Changes to a minibinder against a bacterial ABC transporter domain-containing protein

The target is a bacterial ABC transporter domain-containing protein.

Target sequence: MKSIVVKNLSKYFRVYKKEPGIAGSLKSLFHRKHYDSKAVDNISFEIEEGELIGFIGPNGAGKTTTLKCLSGLLFPTSGEVSVLGHKPFERKKEFLKQISLVMGQKNQLWWDLPPMESFLLNKEIYQVNDDTFKKTLDELVSLLEVEEVLNIQVRNLSLGQRMKCELIASLLHRPKVLFLEVISKLSSV

Starting binder sequence: MSVEDEIAFIITQIIYLLSRRAGLSAEEARERAEKVQERLEEAAESEDGSLFRINLATGDIEFLDDQ

This is the structural model for those sequences.
Amino acid sequence: MKSIVVKNLSKYFRVYKKEPGIAGSLKSLFHRKHYDSKAVDNISFEIEEGELIGFIGPNGAGKTTTLKCLSGLLFPTSGEVSVLGHKPFERKKEFLKQISLVMGQKNQLWWDLPPMESFLLNKEIYQVNDDTFKKTLDELVSLLEVEEVLNIQVRNLSLGQRMKCELIASLLHRPKVLFLEVISKLSSV
Amino acid sequence: MSVEDEIAFIITQIIYLLSRRAGLSAEEARERAEKVQERLEEAAESEDGSLFRINLATGDIEFLDDQ
């Protein structure tokens, strides 16, 4: 069974060039030149149910743009995207409750508060009922062995403890699809 | 700790979690996560980048080199 179906997906961005030599003229505002940068150019693929998709590599590759289209953060220029039977860019609550996106350098945890406060906020944002929230939290905390740090301010956690709590925060609403974006600085070492 | 190390740690924790849910012991899940981390570090050295997918039932990882 397919959880993700992509047909002829394209996404491009209009890039405007700077035009020299026309300082202080209103006319220069009407003579901007541009070209289309095709970040994704007509790709098609399918992902089976029960799979997670991620990217590792340099920033700016078309695969990052593809992940954003799949998670509903970007609207495709053309083509069709279906995730769990939804069009992601419509960003319906039913769809958003079933997915999670974990991106490098994006933190869900509030630095000056314990992780539990951020978990409780996510519970409200995703409208997770009390029983499901408690069961999911208890399981994740036990499996990742972070019971002792839930009430310690995030800024005082080790990197490993913080990363485990970031993962818990991304899973508390029990998503069916998890998107991971791993951006490396560059290339061959 | 580099950004690549932080993200690799997150992925290895996901693999650990999936392995424990699949019934593996803590030691077995840890060993599996360590092997995945080694493969992720190798893939991170790639100039072209790689898409990968993880089977949520098994924790198996596959790098999608076809483009």

All structures and effects described here are computed predictions, and real binding may differ.

The first candidate carries p.Glu4Arg, p.Phe9Ile and p.Gln13Phe in the binder's first helix and p.Glu45Asp in its second. Glu4 touches target Ser184 and hydrogen-bonds to the Lys185 backbone, Phe9 lies against target Gly160, Met163 and Lys164, Gln13 meets Lys164, and Glu45 has no steady partner. Predicted binding is about the same, so the starting design remains the incumbent. Arg4 loses contact, Ile9 shifts to target Leu159 and Met163, and Phe13 adds Leu144 and Met163. Gains and losses may cancel.

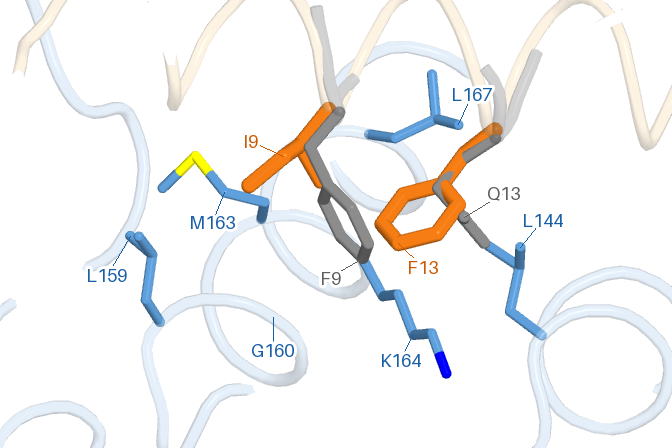
Binder p.Gln13Phe and p.Phe9Ile near target Leu144, Met163 and Lys164, with old side chains gray, new ones orange and target residues blue. In every panel, a dashed line is a polar contact in that particular model; the text goes by what most predictions agree on, which may be fewer bonds.

Next come p.Glu6Asp and p.Arg21Lys in the first helix, where Glu6 rests on target Leu159 and Arg21 forms a salt bridge with target Glu139. Predicted binding is essentially unchanged, and neither is kept. The shorter Asp6 only grazes Leu159, while Lys21 preserves the bridge, suggesting that either positive side chain serves.

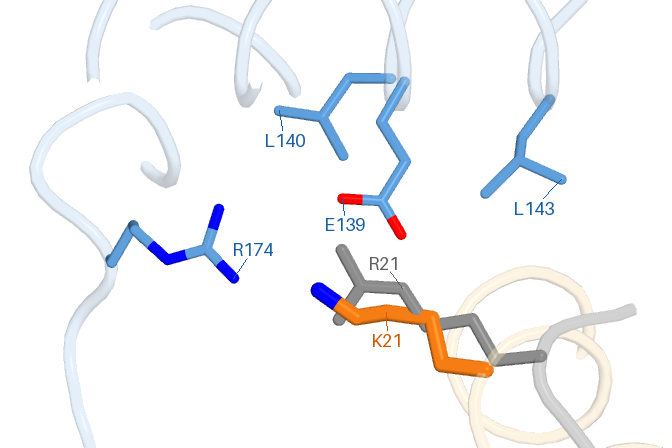
Binder p.Arg21Lys near target Glu139 and Arg174.

Another candidate pairs p.Ile54Val in the binder's strand with p.Leu56Ala just beyond it. Ile54 contacts target Leu52 and forms a backbone hydrogen bond with it; Leu56 bonds likewise to target Gly50 and lies against Gly50, Glu51 and Leu52. The incumbent stays, as predicted binding is similar. Val54 retains both interactions and Ala56 only the hydrogen bond, so the leucine's packing appears dispensable.

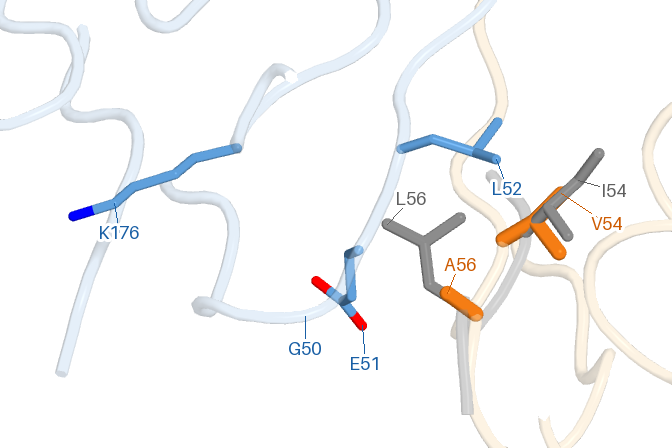
Binder p.Ile54Val and p.Leu56Ala beside target Gly50, Glu51 and Leu52.

The change p.Ile7Val shortens a first-helix residue that rests on target Val182. It makes little difference to predicted binding and is set aside. Valine still reaches Val182, so the extra methyl group seems unnecessary.

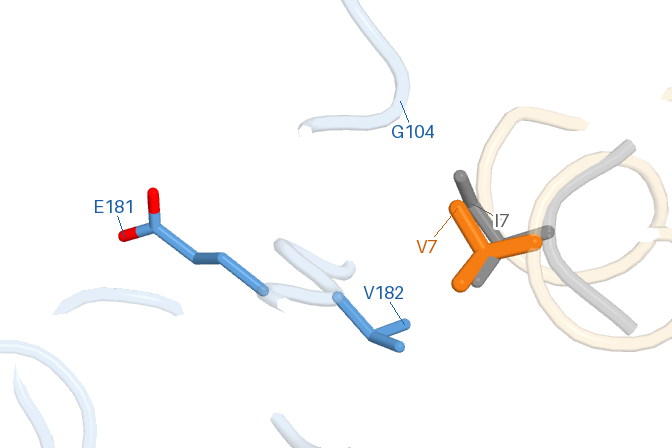
Binder p.Ile7Val beside target Val182.

In the strand, p.Ser50His replaces a serine whose backbone hydrogen-bonds to that of target Ile56. Predicted binding is stronger, and this candidate becomes the incumbent. His50 makes the same bond, while binder Glu6, Ile10 and Arg21 gain packing against target Met163, Gly104 and Glu139, respectively. The binder may settle differently, but local contacts do not explain the gain.

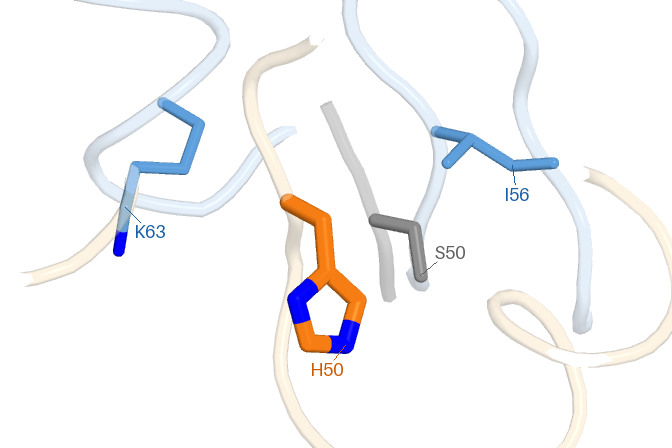
Binder p.Ser50His near target Ile56 and Lys63.

With p.Ile54Glu, an acidic residue replaces the strand isoleucine lying on target Leu52. The result is weaker predicted binding, and the change is dropped. The backbone bond survives, but this position's side-chain packing disappears, as do the recent packing gains at binder Ile10 and Arg21. Since valine maintains the Leu52 contact, the likely problem is a charge against a nonpolar surface.

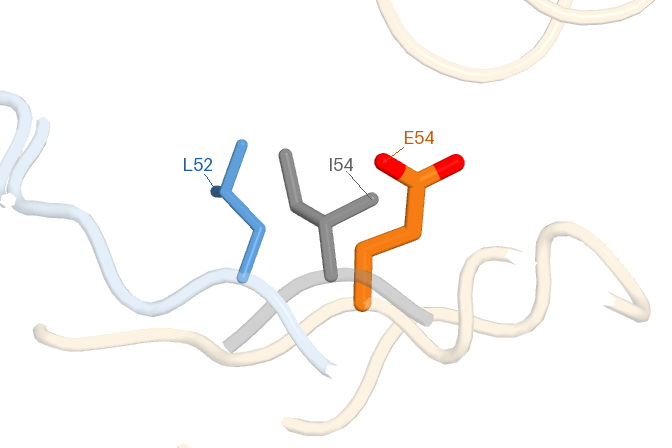
Binder p.Ile54Glu beside target Leu52.

The following candidate introduces p.Ile14Arg in the first helix, where the isoleucine sits among target Leu167, Leu178 and Leu180. Predicted binding is weaker than the incumbent's. Arg14 touches Leu167, Leu171 and Leu178 but not Leu180. Burying its charge among leucines is probably costly, and isoleucine is retained.

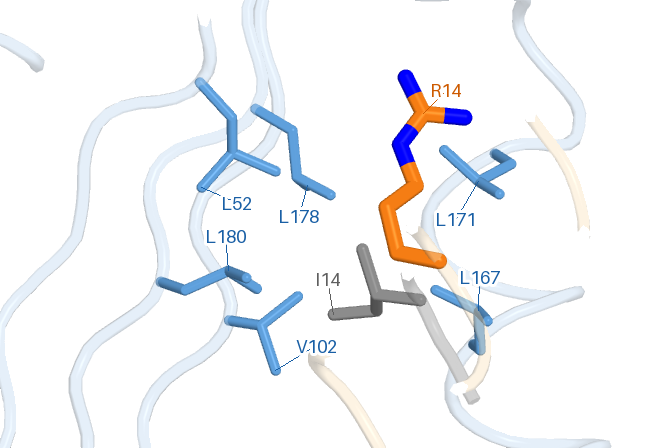
Binder p.Ile14Arg among target Leu167, Leu171, Leu178 and Leu180.

The strand changes p.Arg53Asn and p.Ile54Val are then combined. Arg53 touches target Ile47, hydrogen-bonds to the Glu46 backbone and forms a salt bridge with Glu51, while Ile54 lies on target Leu52. Stronger predicted binding makes this the new incumbent. Asn53 gives up those polar links and nestles against target Ile47 and Ile53, and Val54 holds Leu52. Binder Leu56 loses target Gly50, but binder Ile14 gains Leu52 and Leu17 gains Leu167 and Leu171. Smaller strand residues may let the helix seat more closely, though neither change is tested alone.

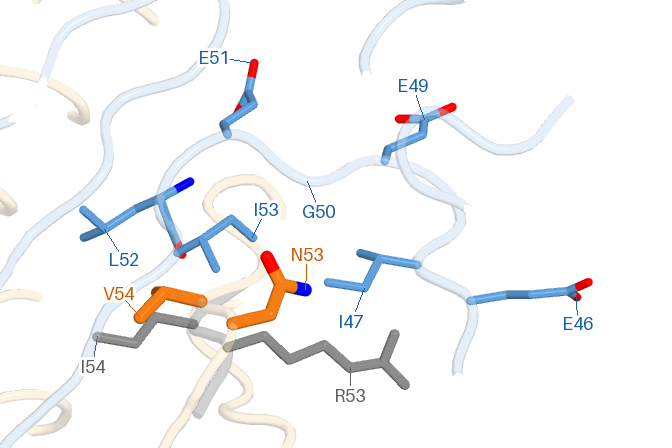
Binder p.Arg53Asn and p.Ile54Val near target Ile47, Glu51, Leu52 and Ile53.

On this background p.Ile7Val is tried again, with Ile7 still against target Val182. Predicted binding holds level, and the incumbent stands. Val7 preserves the contact, suggesting that either branched nonpolar residue fits.

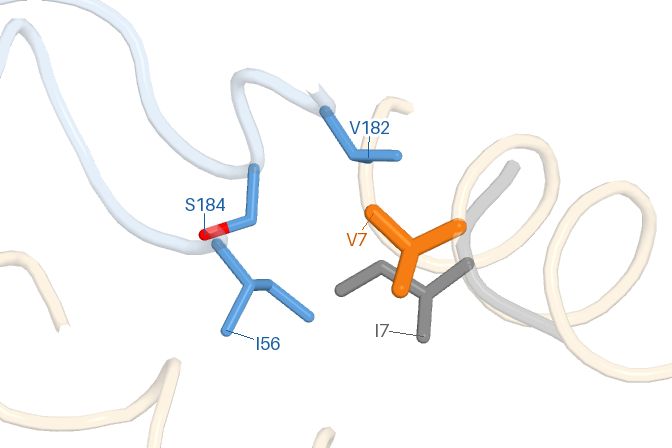
Binder p.Ile7Val near target Val182 and Ser184.

The change p.Phe52Val removes a ring from the binder's strand that covers target Gly54, Phe55 and Ile56, at a position backbone-bonded to Gly54. Predicted binding is far weaker, and the candidate is discarded. Val52 keeps the bond and touches Gly54 and Ile56, but loses Phe55. Binder Ile14, Leu17 and Ala44 also lose contacts, although the binder's tail gains some. The ring probably fills the space over the glycine and supports the neighboring helices in a way valine cannot.

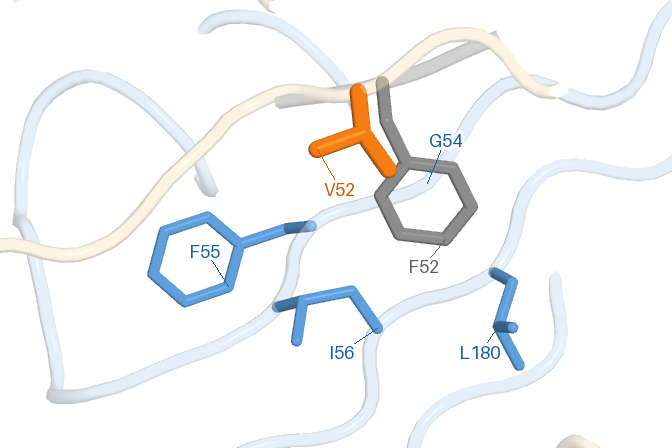
Binder p.Phe52Val against target Gly54, Phe55 and Ile56.

A further candidate joins p.Glu47Phe, at a loop residue that brushes target Pro58, with p.Asn53Val, at the strand residue touching target Ile47 and Ile53. Both are left behind because predicted binding is weaker. Phe47 merely skims Pro58 and Leu186, and Val53 trades Ile53 for Glu51. Binder Leu56 regains target Gly50, while Leu17 loses Leu167 and Leu171 and Arg20 loses Leu143. The helix may be less well seated, but neither change can be singled out.

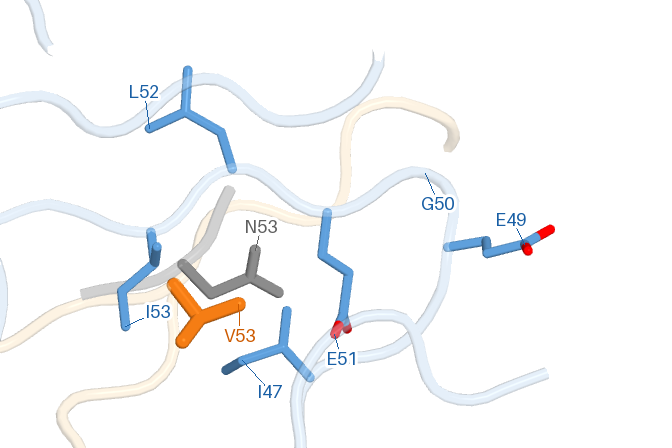
Binder p.Asn53Val near target Ile47, Glu51 and Ile53.

In the first helix, p.Leu17Ile reshapes a side chain surrounded by target Leu140, Leu143, Leu167 and Leu171. This yields stronger predicted binding and a new incumbent. Ile17 exchanges Leu171 for Leu144, and binder Tyr16 now meets Leu143. With the chemistry conserved, a better shape match to this leucine-rich surface is the likely reason.

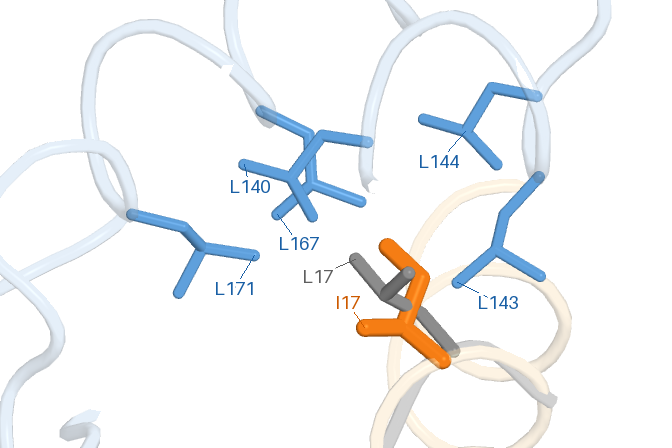
Binder p.Leu17Ile among target Leu140, Leu143, Leu144, Leu167 and Leu171.

The same helix next receives p.Glu4Ser and p.Ile10Leu. Glu4 by now only grazes target Ser184, and Ile10 rests on target Met163. Predicted binding is stronger, so both are carried forward. Ser4 has no lasting contact, Leu10 lies on target Val102 instead of Met163, and binder Ile17 loses Leu143. Leucine may suit this nonpolar site better, although the serine's contribution cannot be separated.

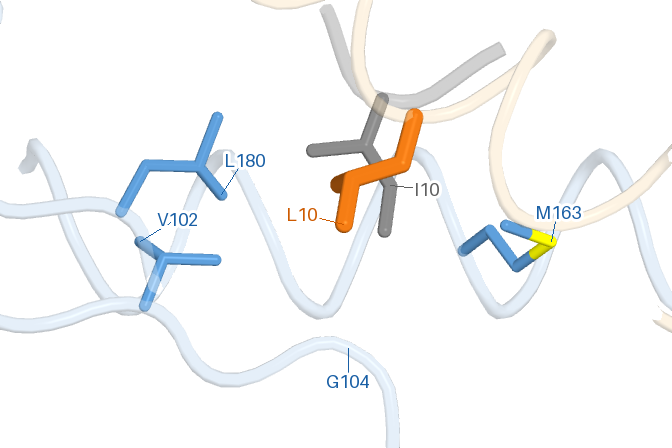
Binder p.Ile10Leu near target Val102, Met163 and Leu180.

The change p.Arg21Pro replaces the helix residue that lies against target Glu139 and forms a salt bridge with it, close to the like charge of target Arg174. The incumbent is kept, since predicted binding is weaker. Pro21 has no steady partner, and binder Ile17 loses target Leu140. Unlike lysine, proline cannot keep the bridge, and it may also distort the helix.

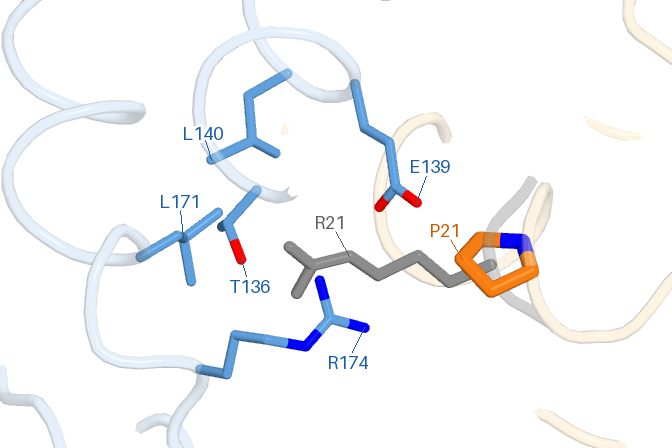
Binder p.Arg21Pro near target Glu139, Leu140 and Arg174.

With p.Leu10Phe, an aromatic ring replaces the helix leucine resting on target Val102. Predicted binding turns out weaker, and leucine stays. Phe10 touches both Val102 and Met163, and binder Ile15 gains target Leu52, so the contacts do not explain the loss. The ring may be too bulky for a site that accepts isoleucine and leucine.

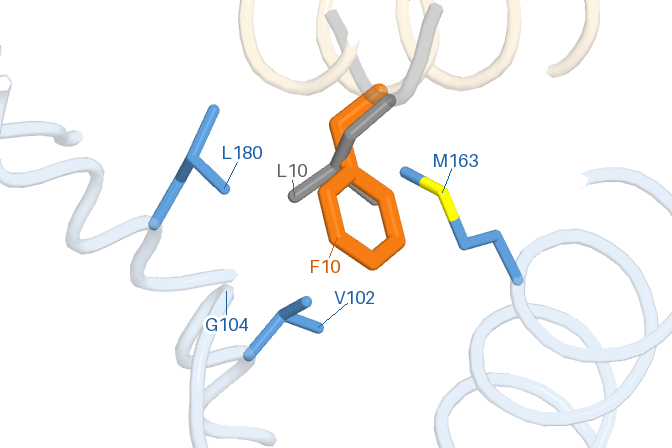
Binder p.Leu10Phe near target Val102 and Met163.

Another candidate combines p.Val3Pro, p.Glu6Gln and p.Ile15Met in the first helix with p.Ser46Asp in a loop. Glu6 lies against target Leu159 and Met163, while Val3, Ile15 and Ser46 only brush target Leu186, Leu52 and Pro58, respectively. Predicted binding is stronger, and the whole set is adopted. Pro3 makes no steady contact, and the others keep their partners. Neutral glutamine may suit its nonpolar neighbors, and proline may suit the start of a helix, but the contacts identify no cause.

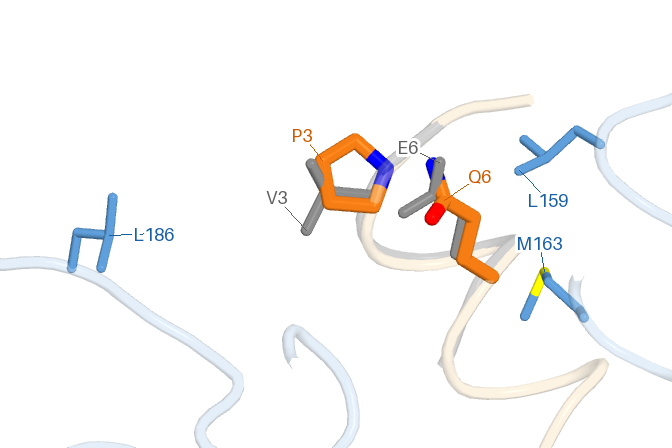
Binder p.Glu6Gln and p.Val3Pro near target Leu159, Met163 and Leu186.

This candidate is the best overall, with a confidently modelled interface and far stronger predicted binding than the start. It carries p.Val3Pro, p.Glu4Ser, p.Glu6Gln, p.Ile10Leu, p.Ile15Met, p.Leu17Ile, p.Ser46Asp, p.Ser50His, p.Arg53Asn and p.Ile54Val.

Final binder sequence: MSPSDQIAFLITQIMYILSRRAGLSAEEARERAEKVQERLEEAAEDEDGHLFNVNLATGDIEFLDDQ

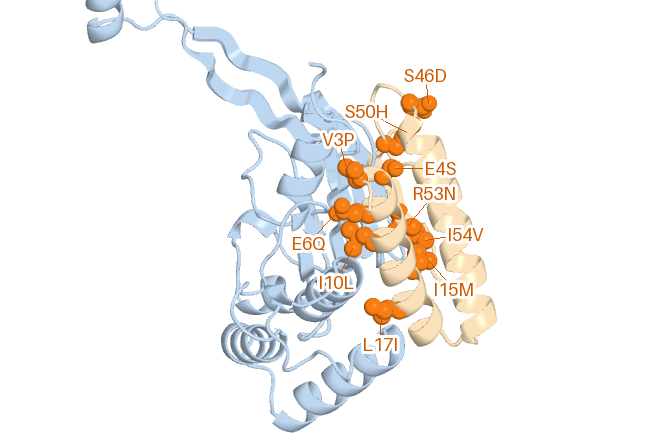
The final complex, with the target pale blue, the binder pale orange and side chains that differ from the start shown as orange spheres.

For this target, the predictions favor a binder strand that pairs through its backbone with target Leu52, Gly54 and Ile56. On that strand they favor histidine over serine at position 50, phenylalanine at 52 to cover target Gly54 through Ile56, and valine or isoleucine at 54 against target Leu52. Asparagine at 53 accompanies a gain, though only as part of a pair.

On the binder's first helix, the predictions favor aliphatic side chains of moderate size: isoleucine or valine at 7 against target Val182, leucine at 10 against Val102, and isoleucine at 14 and 17 among the target's leucines. Arginine or lysine at 21 complements target Glu139. The predictions disfavor arginine at 14, glutamate at 54, phenylalanine at 10, proline at 21 and, most strongly, shrinking binder Phe52 to valine.